Student: The target is an AlpA family phage regulatory protein from Bartonella: MNEEKLTASIEKISLFEQALLSMRLQRLVNIQDLSIYLGMSMTYIRELVKIGAFPKPIQEGRYLKWDLVEIDRYIEAKKTERDSVELS

The starting nanobody is: QVQLAESGGGLVQAGGSLRLSCAASGRTDSIEFMGWFRQAPGKERDFVAGIITLFGNTYYADSVKGRFTITRDNYKNTLYLQMDSLKPEDTAVYYCKGVLAGRFVSEGYIVWGQGTLVTVSS

Tutor: Every structure and binding outcome here is a computer prediction, not a measurement.

Student: Numbering sequentially along each chain, the first trial makes N57→H in CDR2 and V99→I in CDR3. What happens?

Tutor: Computed binding goes up. The starting design has no reliable placement on the target, but this one does: H57 lies against the target's K78 and E81, and I99 against its T43, Y44 and E47. Isoleucine's extra carbon may fill that space better, though either mutation could be responsible. Both enter the running best.

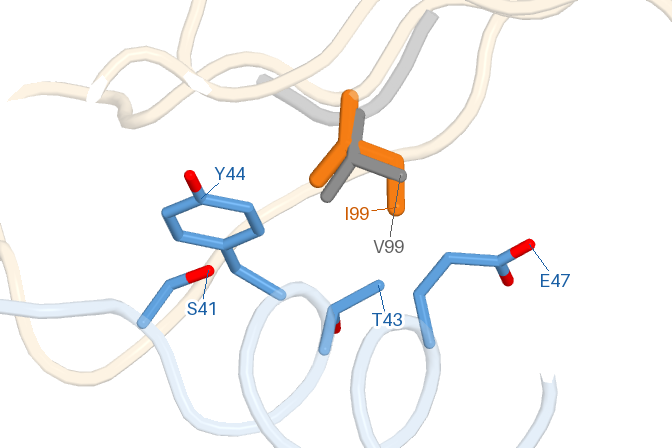
V99→I beside target T43, Y44 and E47, with the old side chain gray, the new one orange and target residues blue. Here and below, any dashes link polar atoms that lie close in one sampled model; a bond that most other predictions lack is treated as absent in the text.

Student: What about E32→Q and F33→G in CDR1, with I52→L in CDR2?

Tutor: The predicted effect is strongly negative, and the model can no longer place the binder reliably. In the running best, E32 hydrogen-bonds to target S41, while all three residues touch target Y44. Glycine removes an entire ring there, a plausible but unisolated cause.

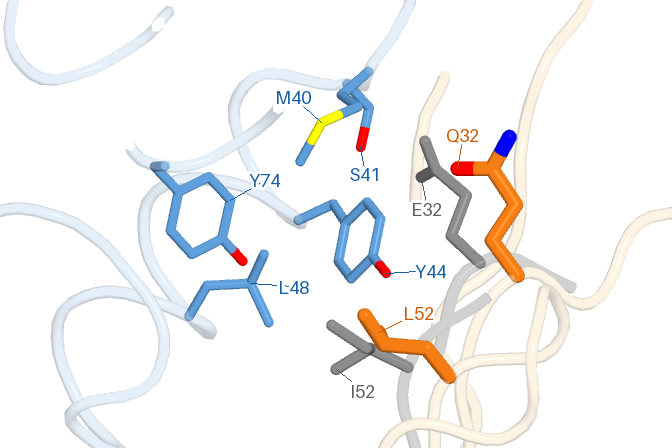
E32→Q and I52→L, overlaid on the earlier pose, near target S41, Y44 and L48.

Student: And I52→V, H57→R and, in CDR3, V105→W?

Tutor: They are expected to reduce affinity sharply, and no dependable complex emerges. Valine shortens the side chain touching target Y44 and L48, arginine brings positive charge toward target K78, and tryptophan adds bulk by target G39 and M40. Any of these could hurt.

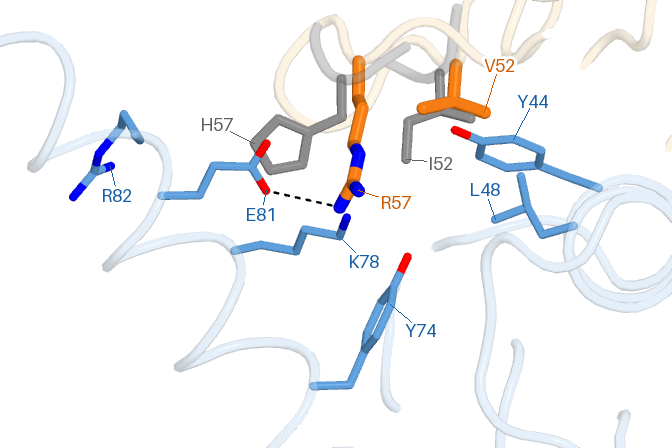
H57→R and I52→V with target Y44, L48, K78 and E81.

Student: How do T53→D and F55→T, both in CDR2, fare?

Tutor: Computed binding goes down. T53 hydrogen-bonds to target Y44, whereas D53 makes no lasting contact. F55 rests along the target's K78, K79 and R82, whose long carbon stems suit a ring, but the small threonine only grazes K78. Neighboring binder residues also lose contacts, suggesting the loop shifts.

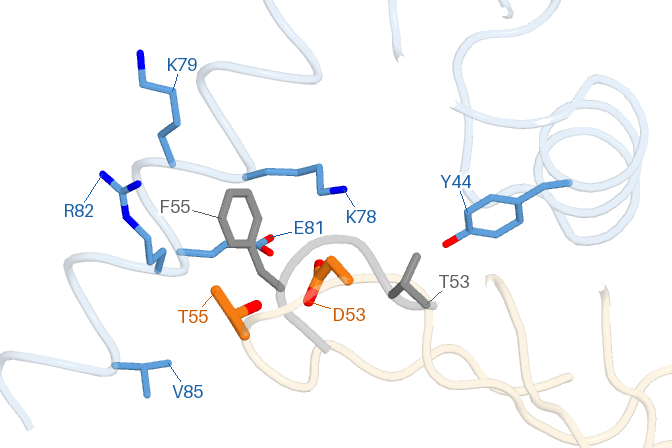
F55→T and T53→D with target Y44, K78, K79 and R82.

Student: Next come F55→Y, Y59→K and G108→H.

Tutor: Computed binding falls steeply, and the placement becomes uncertain. In the running best, CDR2's Y59 hydrogen-bonds to target K78, which a lysine might repel. The backbone of G108, in CDR3, bonds to target T43, perhaps leaving little room for histidine. The added hydroxyl at 55 can't be judged separately.

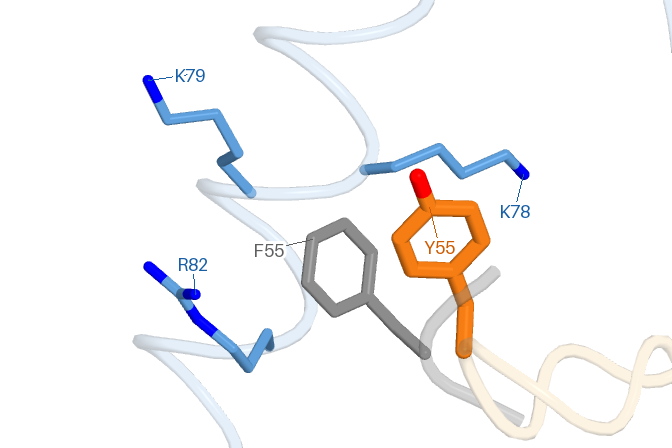
F55→Y, overlaid on the earlier pose, beside target K78, K79 and R82.

Student: What if Y59→P is paired with G108→R?

Tutor: The predicted effect is large and negative, with no trustworthy arrangement of the two proteins. Proline removes the ring that touches target A53 and the hydroxyl that reaches K78, and it may distort the binder's strand. Arginine could crowd the approach to target T43.

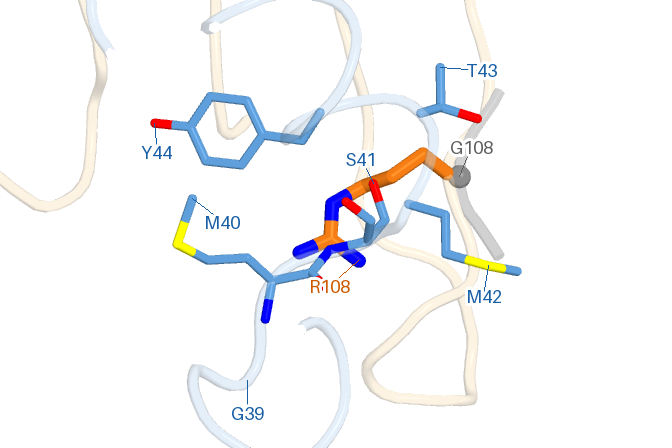
G108→R, overlaid on the earlier pose, near target S41, M42 and T43.

Student: Suppose we take E32→R and F33→H, plus I110→L in CDR3.

Tutor: Expect a large drop in affinity; the model finds no convincing fit. Arginine can't accept hydrogen bonds from target S41 as glutamate can. Histidine is more polar than the phenylalanine lying against target Y44, E47 and I51, and leucine reshapes the side chain touching target T43. Their separate costs are unknown.

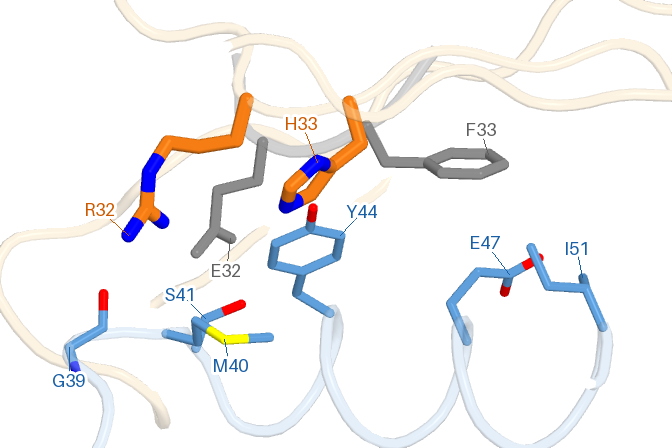
E32→R and F33→H, overlaid on the earlier pose, with target S41, Y44, E47 and I51.

Student: What does Y59→F do alone?

Tutor: It is expected to reduce affinity. The ring still meets target A53, but without the hydroxyl its hydrogen bond to target K78 disappears. The binder's T53 and L54 also lose their contacts with target Y44 and Y74, respectively. In this version of CDR2, the hydroxyl seems to help seat the loop.

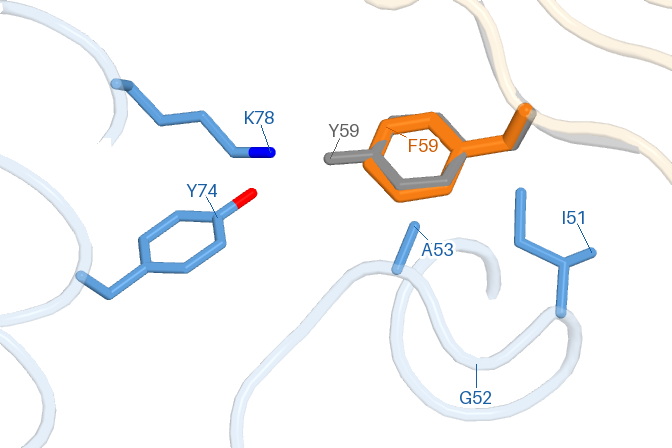
Y59→F beside target A53, Y74 and K78.

Student: How about F55→W, S106→A and G108→K?

Tutor: Computed binding goes down a long way, and the binder's position is unresolved. CDR3's S106 bonds backbone to backbone with target M42, which alanine could in principle preserve. I would sooner suspect the larger ring near target K78, K79 and R82, or lysine replacing glycine by T43, but that is inference.

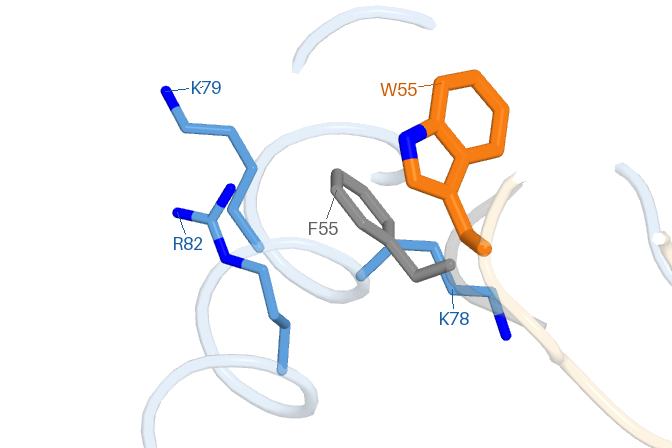
F55→W, overlaid on the earlier pose, with target K78, K79 and R82.

Student: The next trial reverts one position, H57→N, and adds I99→L.

Tutor: The predicted effect is heavily negative, and as at the start, there is no reliable placement. Asparagine offers less surface to target K78 and E81. Leucine matches isoleucine in size but branches differently, so it may fit target T43, Y44 and E47 poorly. We still can't tell which position matters more.

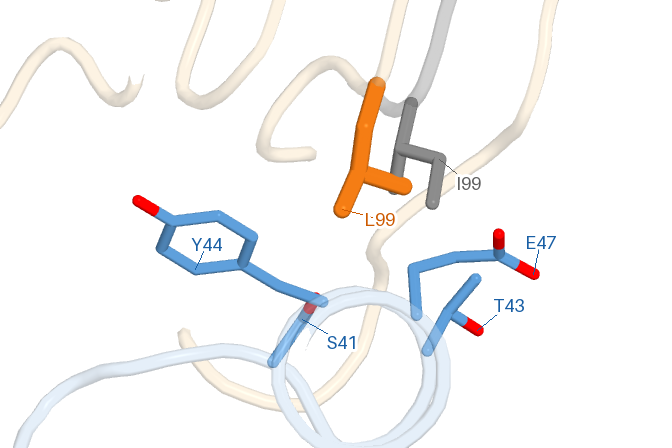
I99→L near target T43, Y44 and E47.

Student: And F55→R with K97→R, at the base of CDR3?

Tutor: That pair is expected to reduce affinity greatly, leaving no well-defined complex. R55 would face the target's positively charged K78, K79 and R82. K97 forms a salt bridge with target E47, and although arginine keeps the charge, its different reach may not suit that pairing.

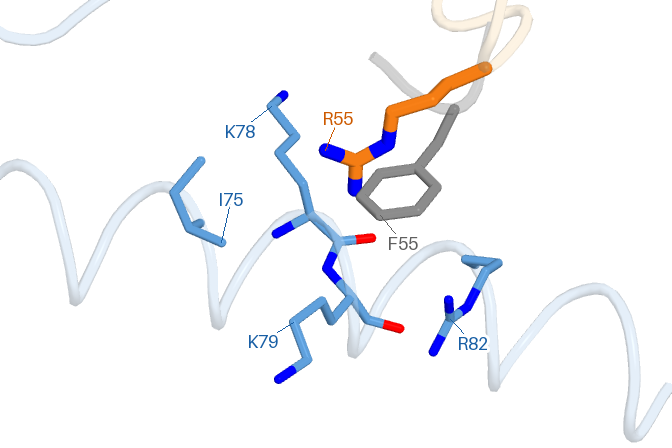
F55→R, overlaid on the earlier pose, beside target K78, K79 and R82.

Student: What comes of S106→P?

Tutor: Computed binding goes up. Serine's backbone bond to target M42 is lost, and proline only brushes target S41. However, the binder's neighboring E107 gains backbone hydrogen bonds to target M42 and T43. Proline restricts backbone rotation, so it may hold CDR3 in a shape that presents E107 better. It joins the running best.

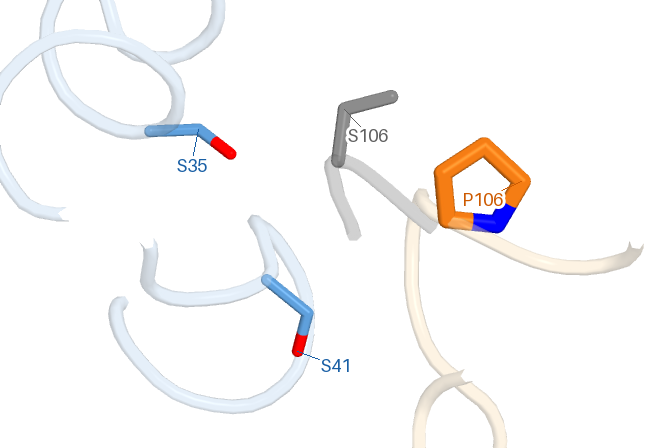
S106→P with target S35 and S41.

Student: What about I52→D and L54→P in CDR2?

Tutor: The predicted effect is negative. D52 gives up isoleucine's contact with target L48 but gains a hydrogen bond to Y44 and a salt bridge to K78. Meanwhile, P54 loses leucine's contact with target Y74, and the binder's E32 and T53 lose hydrogen bonds to target Y44. Those losses may outweigh the gains.

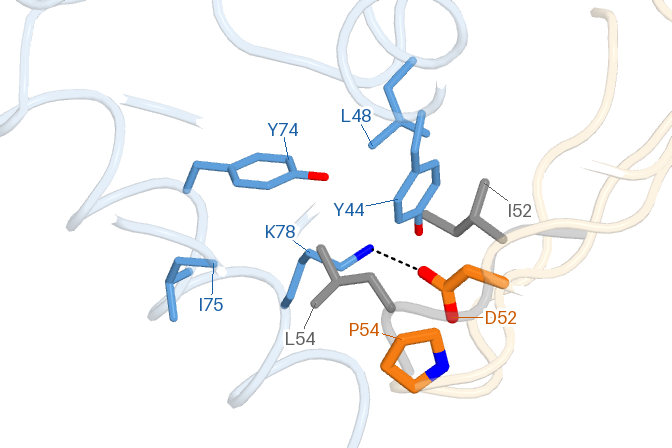
I52→D and L54→P among target Y44, L48, Y74 and K78.

Student: How does Y59→F fare now that P106 is present?

Tutor: Computed binding goes down again. The phenylalanine keeps target A53 and adds target I51, but that apparently doesn't make up for the missing hydrogen bond to K78.

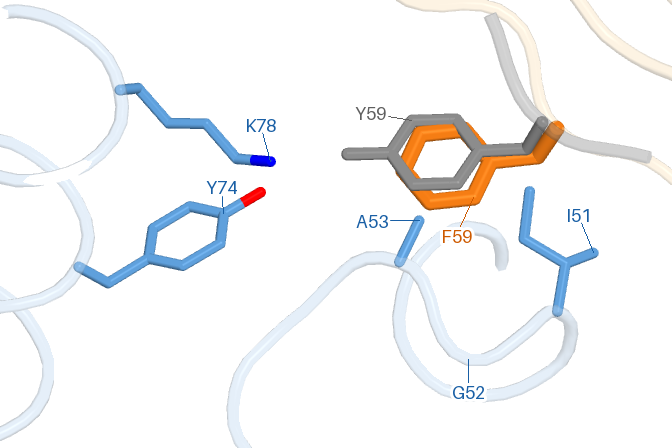
Y59→F beside target I51, A53 and K78.

Student: And adding a hydroxyl with F33→Y?

Tutor: It is expected to reduce affinity, although the ring touches the same target residues, Y44, E47 and I51. The cause may be indirect: the binder's T53 loses a hydrogen bond to target Y44, and its K97 ends up near target K50, a like charge.

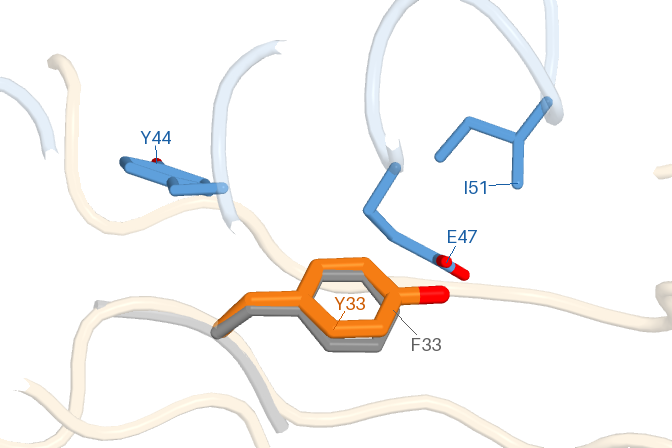
F33→Y with target Y44, E47 and I51.

Student: What happens with I52→D, H57→F and Y59→F together?

Tutor: The combination is expected to enhance affinity, and it becomes the running best. D52 hydrogen-bonds to target Y44. F57 gives up histidine's hydrogen bond to target E81 and lies along K78, K79 and R82, while F59 meets target L48, A53 and K78. The binder's L54 now reaches target M40 and Y44, and its framework F37 reaches I51, although some contacts with Y44 and E47 are lost. Since Y59→F is unfavorable alone, CDR2 seems to settle into a different arrangement that suits it. No single mutation can take the credit.

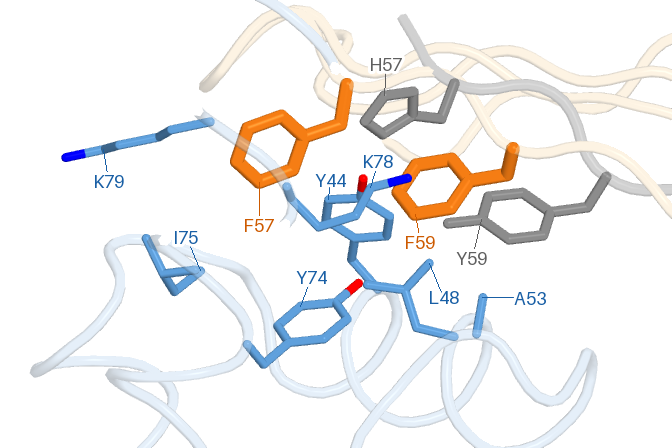
Y59→F and H57→F with target L48, A53, K78 and K79.

Student: What does F55→L do in that setting?

Tutor: Computed binding is essentially unchanged. Position 55 now hydrogen-bonds to target R82 through its backbone, which leucine does too, so the ring may be dispensable here. The binder's L54 loses its contacts with target M40 and Y44, with no clear predicted cost. The running best keeps F55.

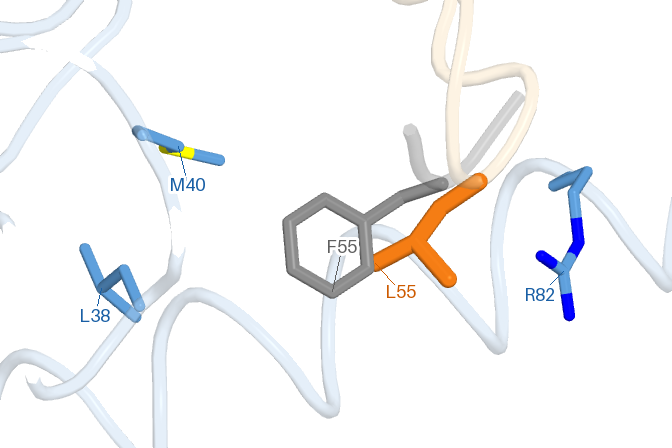
F55→L near target L38, M40 and R82.

Student: And F33→L with G108→A and Y109→K?

Tutor: The predicted effect is strongly negative. L33 still touches target Y44, but A108 loses glycine's backbone bond to target T43, and K109 lacks even tyrosine's faint contact there. The binder's L54 and I99 lose contact with target Y44, and K97 no longer nestles against target E47. Even a methyl at 108 may disturb CDR3, though the other mutations could contribute.

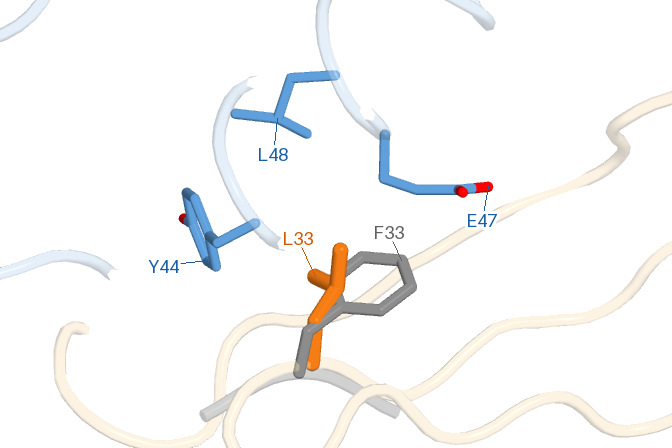
F33→L beside target Y44, E47 and L48.

Student: Which design is best overall?

Tutor: The one carrying I52→D, N57→F, Y59→F, V99→I and S106→P. Its computed binding is far above the start's, and its interface is predicted with confidence.

Its sequence is: QVQLAESGGGLVQAGGSLRLSCAASGRTDSIEFMGWFRQAPGKERDFVAGIDTLFGFTFYADSVKGRFTITRDNYKNTLYLQMDSLKPEDTAVYYCKGILAGRFVPEGYIVWGQGTLVTVSS

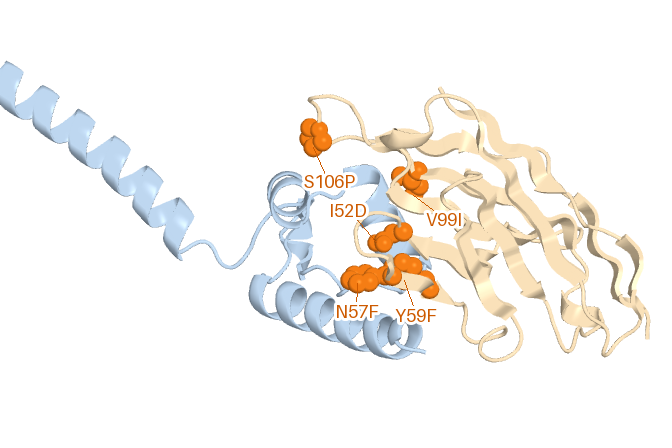
The whole final complex, with the target pale blue, the binder pale orange and side chains that differ from the start as orange spheres.

Student: So what does this target want from a binder?

Tutor: The predictions favor surrounding target Y44 with the nonpolar F33, L54 and I99, with D52 hydrogen-bonding to it and E32 to nearby target S41. Along target M42 and T43, they favor close backbone contact from CDR3, with a rigid P106, a small G108 and I110 alongside. Opposite charges pair at the edges: binder K97 with target E47, and binder E107 with target R46.

They also favor phenylalanine at 57 against the target's K78, K79 and R82, and at 59 against L48, A53 and K78, when both accompany D52. Without those partners, tyrosine is preferred at 59. Framework F37 and F47 cover target I51, and position 55 accepts phenylalanine or leucine in the final arrangement.

The predictions argue against tyrosine at 33. More tentatively, because these mutations come in groups, they argue against replacing E32 or G108, putting proline at 54 or 59, and pointing positive side chains at the target's K78, K79 and R82.